The starting design is a 67-residue minibinder whose two helices lie against a helical stretch of the bacterial chromosome partition protein Smc.

Target sequence: MDKEMIGIIREVLKEELEPIKKDIQILKNDIKEIKRGQNEIKTIISELEPSNANRNLELLNEIREVRRELNTVEIVTSKNWNEIARLKAVK

Starting design: SMMEKIERAIELIRQTKGLLRETLDLDEQVLHLLGNNPGDPEIKRKFAKSQQLLDEAAAVADEAEAV

In silico complex, binder last:
Amino acid sequence: MDKEMIGIIREVLKEELEPIKKDIQILKNDIKEIKRGQNEIKTIISELEPSNANRNLELLNEIREVRRELNTVEIVTSKNWNEIARLKAVK
Amino acid sequence: SMMEKIERAIELIRQTKGLLRETLDLDEQVLHLLGNNPGDPEIKRKFAKSQQLLDEAAAVADEAEAV
Repeated sequence: MDKEMIGIIREVLKEELEPIKKDIQILKNDIKEIKRGQNEIKTIISELEPSNANRNLELLNEIREVRRELNTVEIVTSKNWNEIARLKAVK
Repeated sequence: SMMEKIERAIELIRQTKGLLRETLDLDEQVLHLLGNNPGDPEIKRKFAKSQQLLDEAAAVADEAEAV
């Protein structure tokens, strides 16, 4: 493998690092949001706060929003994985 | 090497997403049970599993950040 090829691979790997860091932070923020939702569900289960249609709908909408974000992260992750696989095949 | 670290981080991200998706599915099931059959013993079982999965997802995400 010549030095020009090695330099190209190294530059692609550096470009992959930033989206990976962003995805990790998005996932950590999603974990916080899911935990907040679980705390709400916990109060309903313990009968400290009663369940009602508006509260349940809000929690369901929050679940839906996090699912959409996970789908976006999955798309970006799959693209990054395919790029890494391409680089391994170059040898 | 840097390629191996990147591959490991991507794998941990995929694991975190899977755990979070399962957590969200269980939380949704719990909300539906609470609205339809609040005395169902599956509510507490599903919610406890969901809390366990979220704790695991947090640990995996922390590992991904450390890579």

The binder's first helix supplies most of the interface. Its Ile6, Ile10, Ile13, Leu20, Leu24 and Leu31 form a nonpolar stripe, flanked by salt bridges to the target's Arg67, Glu74 and Lys88. The second helix adds Phe47 and Leu54, which cover the target from Ile31 to Ile45. All structures and binding outcomes here are computed, not measured. Each trial is compared with the best design so far, called the parent sequence.

In trial 1, the E7I, T16I and Q51E variant should, by prediction, bind more tightly than the starting design. Ile7 gives up a salt bridge to target Lys88 but stays against Ile84, while Ile16 offers target Leu27 a greasier partner than threonine. On the second helix, Glu51 pairs with target Lys42. The credit can't be divided, and all three changes are carried forward.

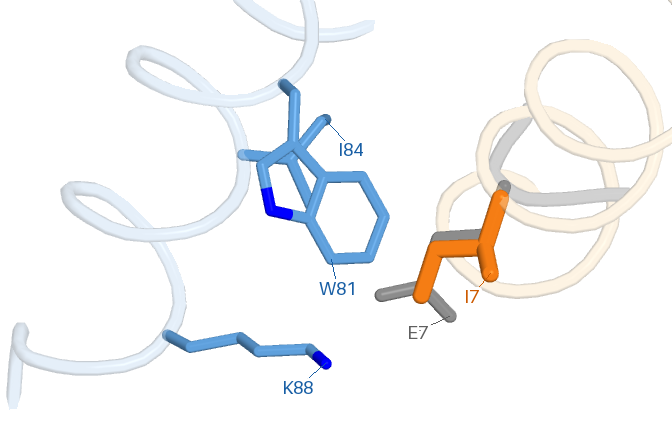
E7I beside target Trp81, Ile84 and Lys88, with the old side chain gray, the new one orange and target residues blue. Only one of the repeated predictions is pictured each time, with dashes for its possible hydrogen bonds; the text goes by what most predictions agree on, which may be fewer bonds.

Trial 2, M3K with E51Y, probably makes no difference to modelled binding. Lys3 hydrogen-bonds to the backbone of target Leu87 and lets go of Lys88. Tyr51 replaces the salt bridge to target Lys42 with a hydrogen bond to Lys35. These trades may simply balance, and the parent sequence stays.

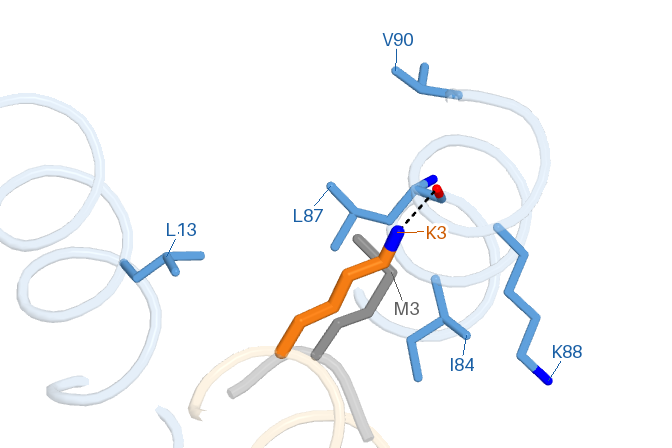
M3K near target Leu13, Leu87 and Lys88.

In trial 3, the K17I variant is predicted to engage the target more strongly than the parent sequence does. Lys17, midway along the first helix, lies against target Leu70 and forms a salt bridge with Glu74. Ile17 touches target Leu27, Val73 and Glu74. Taking a charge out of this largely nonpolar seam may be worth more than the lost bridge. K17I is kept.

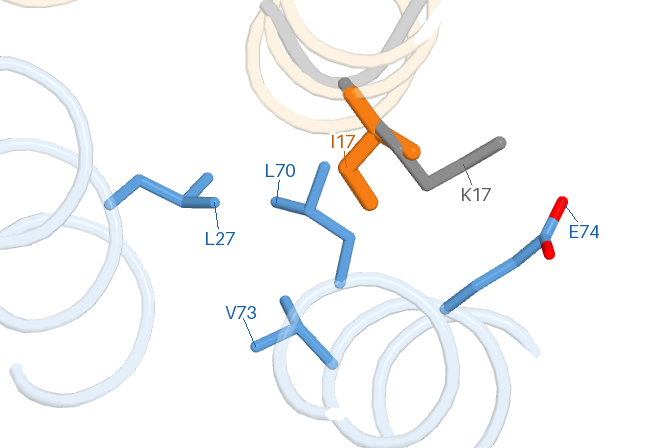
K17I among target Leu27, Leu70, Val73 and Glu74.

Introducing I10Y, L24V and F47L in trial 4 decreases the binder's predicted affinity. Tyr10 adds hydrogen bonds to target Glu16 and Asn80, but the two smaller side chains cover less ground. Val24 no longer reaches target Val66 or Arg67, and Leu47 loses target Gln38 and Ile45. Thinner packing could explain the drop, though no single change can be blamed. The set is discarded.

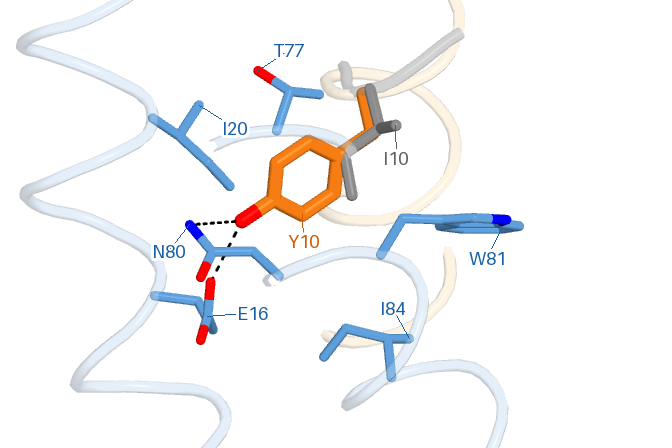
I10Y with target Glu16, Ile20, Asn80 and Trp81.

Trial 5 examines R14L and K44A. Computed binding is unaffected by them. Binder position 14 moves its contact from target Trp81 to Thr77, and Ala44 is too short to keep the lysine's hold on target Ile45. Neither long, charged side chain looks essential, but the parent sequence stands.

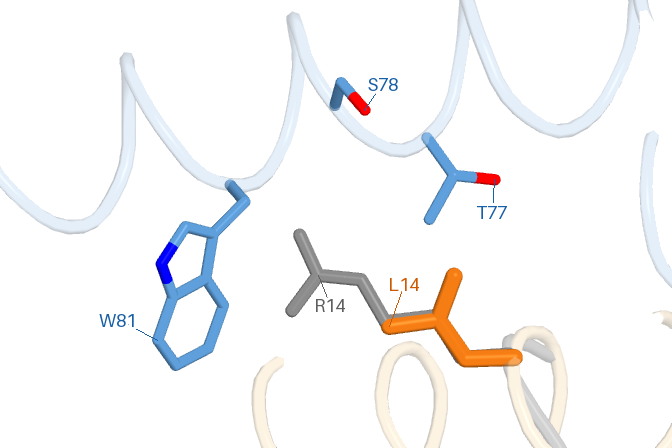
R14L beside target Thr77, Ser78 and Trp81.

The E28G, L34Y and F47A variant of trial 6 is expected to bind less tightly than the parent sequence. Gly28 forfeits the salt bridge to target Arg67, and glycine also tends to destabilize helices. Ala47 abandons the patch of target Gln38, Ile41, Lys42 and Ile45 that the phenyl ring covers. A hydrogen bond from Tyr34 to the backbone of target Ile44 apparently can't compensate, and none of the changes is kept.

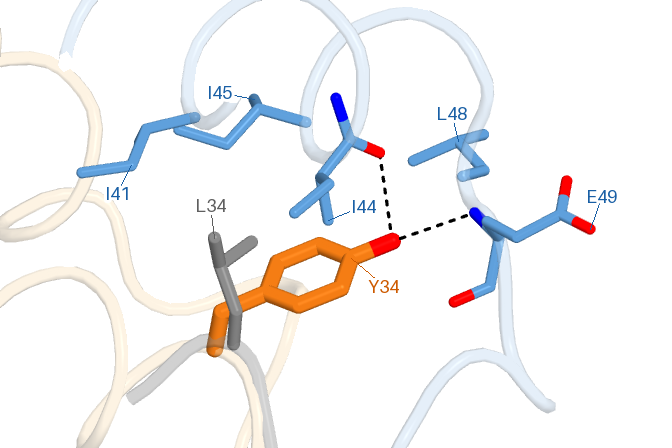
L34Y near target Ile41, Ile44 and Ile45.

In trial 7, R21M probably leaves modelled binding where it is. Arg21 hydrogen-bonds to target Asn71 and pairs with Glu74, whereas methionine rests against target Arg67, Leu70 and Asn71. A long, neutral side chain seems able to substitute packing for those polar links. The binder retains Arg21.

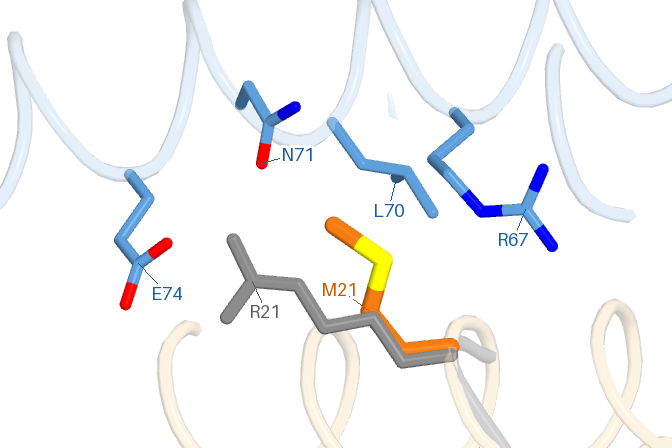
R21M with target Arg67, Leu70, Asn71 and Glu74.

In trial 8, the L24V and A58P variant is computed to engage the target about as strongly as the parent sequence does. Val24 holds on to target Ile34 and Ile63 while losing Val66 and Arg67. Pro58 gains contact with target Ile31, but the binder's nearby Asp62 loses its salt bridge to target Lys28. Proline usually strains a helix, so gains and costs may be cancelling. The pair is set aside.

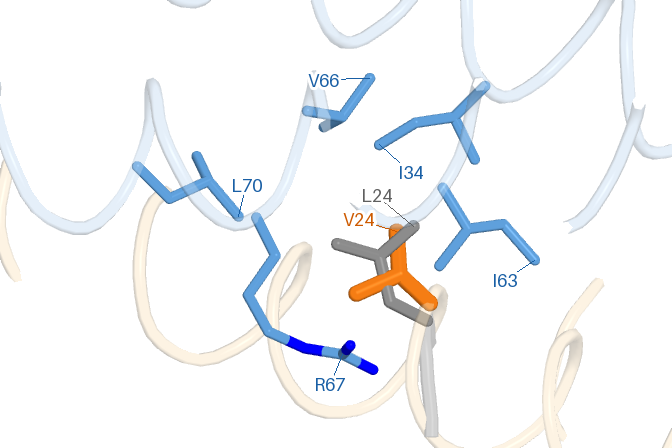
L24V among target Ile34, Ile63, Val66 and Arg67.

Introducing E28R, L31F and E51F in trial 9 sharply decreases predicted affinity. Position 28 turns from a partner of target Arg67 into a like charge and pairs with target Glu74 instead. Phe31 leaves the leucine's place by target Leu59 and Leu60 for the stretch from Ile63 to Leu70, suggesting that the binder has slid. Two more salt bridges disappear, from binder Asp25 to target Arg67 and from position 51 to target Lys42. Charge reversal and added bulk are both plausible causes, and the parent sequence stays.

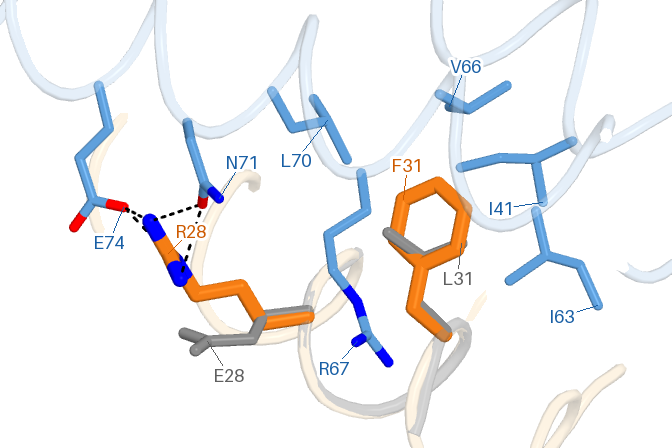
L31F and E28R near target Ile63, Arg67, Leu70 and Glu74, with the old binder laid onto the new pose.

Trial 10 looks at I7V and I17A. Predicted binding is essentially unaffected. Val7 keeps target Trp81 but loses Ile84, and Ala17 keeps target Glu74 but loses Leu27 and Val73. This tolerance suggests that K17I owes its benefit more to removing lysine than to adding isoleucine's bulk. Both isoleucines remain in the parent sequence.

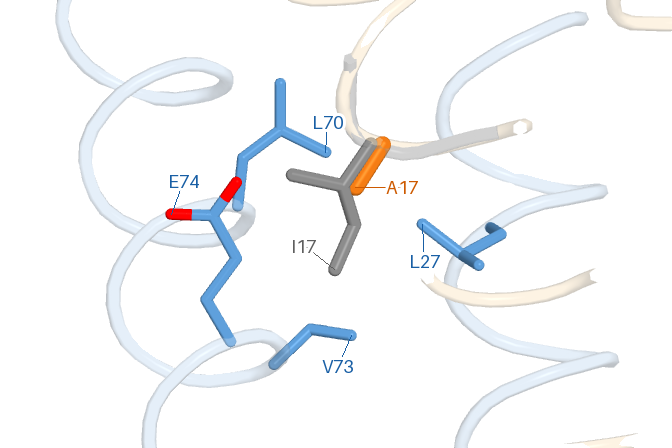
I17A with target Leu27, Val73 and Glu74.

The L24F variant in trial 11 should bind less tightly than the parent sequence, according to the prediction. Phe24 retains all of leucine's partners and adds target Leu70, yet binder Ile17 loses touch with target Leu27. The ring may be too large for this central site, wedging the helices apart elsewhere. The change is dropped.

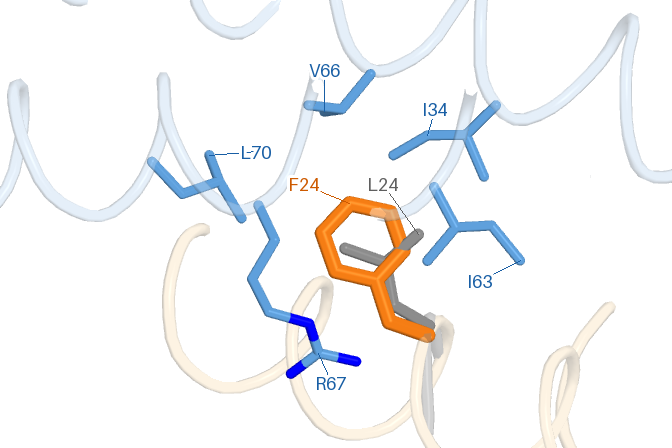
L24F among target Ile34, Ile63, Val66, Arg67 and Leu70.

In trial 12, A9K with L24V probably improves modelled binding. Ala9 only grazes target Ile20, while Lys9 stretches across target Leu17, Ile20 and Ile24, presumably using the hydrocarbon part of its side chain. Val24 again settles for target Ile34 and Ile63. The new lysine contacts are a tempting explanation, but neither change is tested alone. Both join the parent sequence.

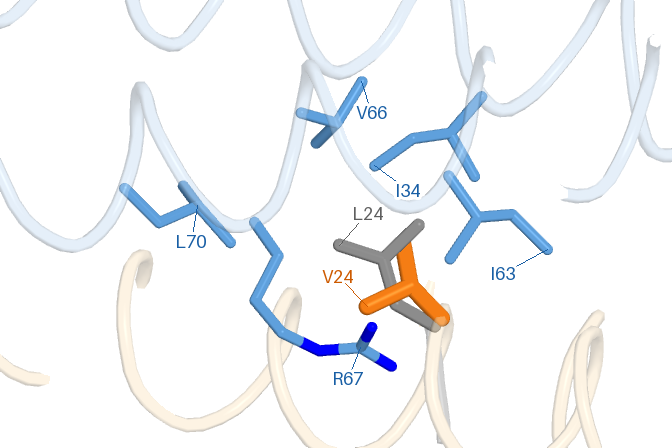
L24V shown with target Ile34, Ile63, Val66 and Leu70.

The V30I variant of trial 13 is predicted to engage the target as strongly as the parent sequence does. Either side chain at this first-helix position only skims target Ile41 and Ile45, so the extra carbon seems to have little to do. Val30 stays.

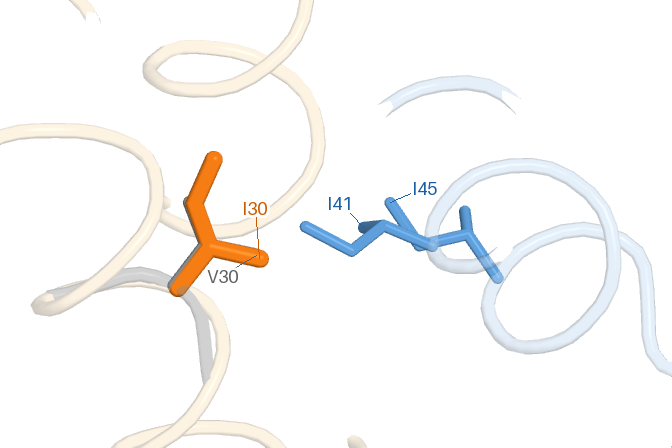
V30I near target Ile41 and Ile45.

Introducing V24F and D27L in trial 14 greatly decreases computed affinity. Phe24 spreads onto target Val66, Arg67 and Leu70, and Leu27 of the binder adds target Gln38 to its contact with Ile41. On either side, binder Ile17 loses target Leu27 and binder His32 loses target Leu60. This echoes the apparent crowding in trial 11, although D27L may share the blame. Neither change is retained.

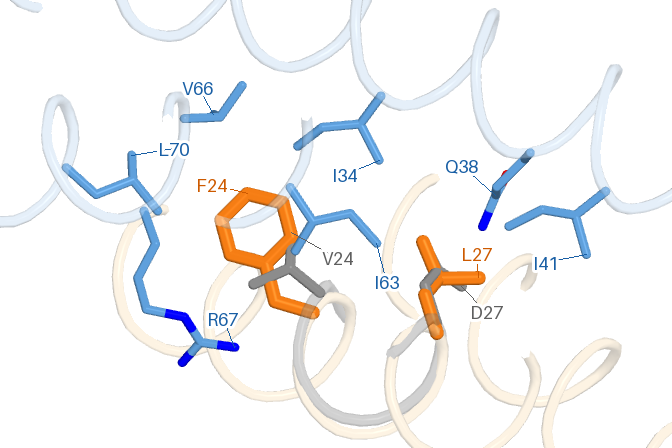
V24F and D27L with target Ile34, Gln38, Ile41, Ile63 and Leu70.

Trial 15 examines R14Q and R21E. Predicted binding is diminished by them. Gln14 still touches target Trp81, but Glu21 loses the arginine's links to target Asn71 and Glu74, and neighboring contacts rearrange. Since methionine gives up those links without penalty, repulsion from target Glu74 is a likelier cause than their loss, though R14Q may contribute. Both arginines stay.

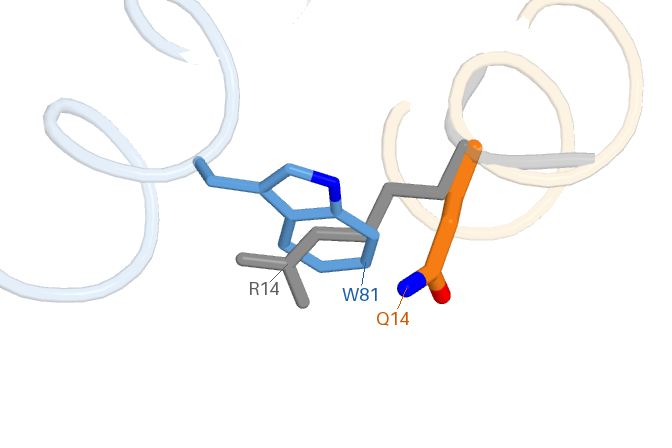
R14Q beside target Trp81, with the old binder laid onto the new pose.

In trial 16, the E51L variant is expected to bind as well as the parent sequence. Leu51 surrenders the salt bridge to target Lys42 and leans on target Gln38. The bridge therefore looks replaceable, as charge pairs at the edge of an interface often are. Glu51 remains.

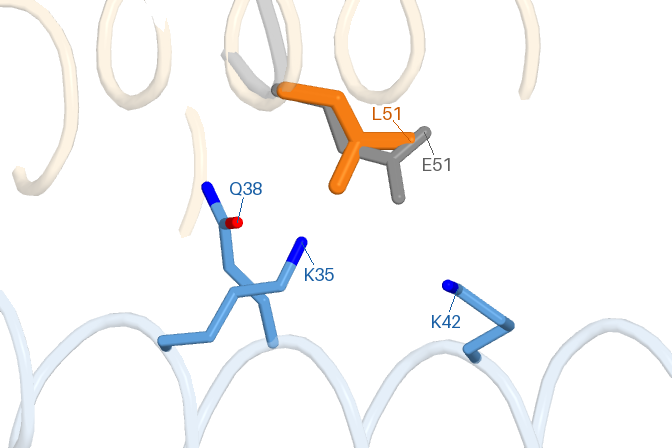
E51L with target Lys35, Gln38 and Lys42.

In trial 17, I6L probably makes no difference to computed binding. Both isomers nestle among target Leu13, Leu17, Ile20 and Ile84, although binder Met2 loses contact with target Lys14. The site seems to accept either branching pattern, and the parent sequence keeps Ile6.

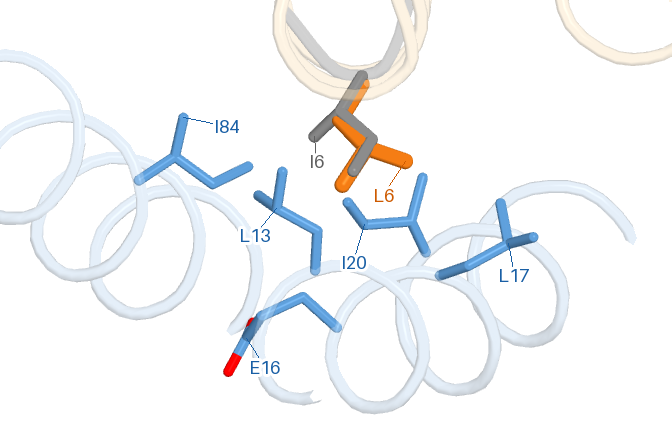
I6L among target Leu13, Leu17, Ile20 and Ile84.

Introducing I13Y, D27N and L34F in trial 18 steeply decreases predicted affinity. Tyr13 keeps isoleucine's partners and adds hydrogen bonds to target Thr77 and Asn80. Asn27 still meets target Ile41, and Phe34 still meets target Ile44 and Ile45, though binder Lys44 loses the latter. The contacts don't explain so large a drop. All three changes are discarded.

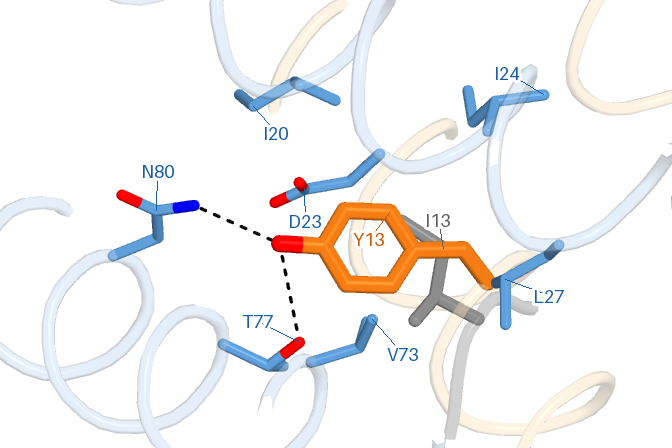
I13Y with target Ile24, Leu27, Thr77 and Asn80.

The best design overall comes from trial 12 and carries E7I, A9K, T16I, K17I, L24V and Q51E. It is predicted to bind far better than the starting design, with a confidently modelled interface.

Final design: SMMEKIIRKIELIRQIIGLLRETVDLDEQVLHLLGNNPGDPEIKRKFAKSEQLLDEAAAVADEAEAV

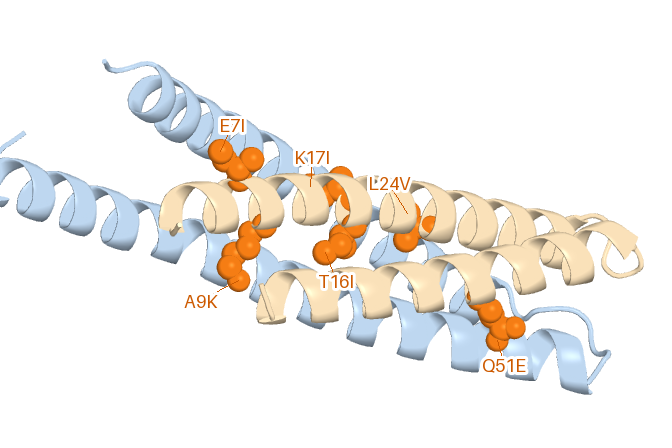
The whole final complex, with the target pale blue, the binder pale orange and side chains that differ from the start as orange spheres.

For this target, the predictions favor a long stripe of mostly aliphatic side chains at binder positions 6, 10, 13, 20, 24, 31 and 34, backed by Phe47 and Leu54 on the second helix. They favor a nonpolar residue over lysine at 17, and a modest one, valine or leucine, at 24. The improved designs also have nonpolar residues at 7 and 16, and the best adds a long side chain at 9, though these arrive alongside other changes.

Along the edge, the favored design keeps the acidic Asp25 and Glu28 facing target Arg67, while binder position 21 accepts arginine or methionine and position 51 takes varied chemistry. The clearest thing to avoid is phenylalanine at 24. With less certainty, because the evidence comes from combined changes, the predictions also discourage shrinking Phe47, replacing Glu28, putting an acid at 21 near target Glu74, and adding aromatic rings elsewhere in the stripe, even when they bring new hydrogen bonds.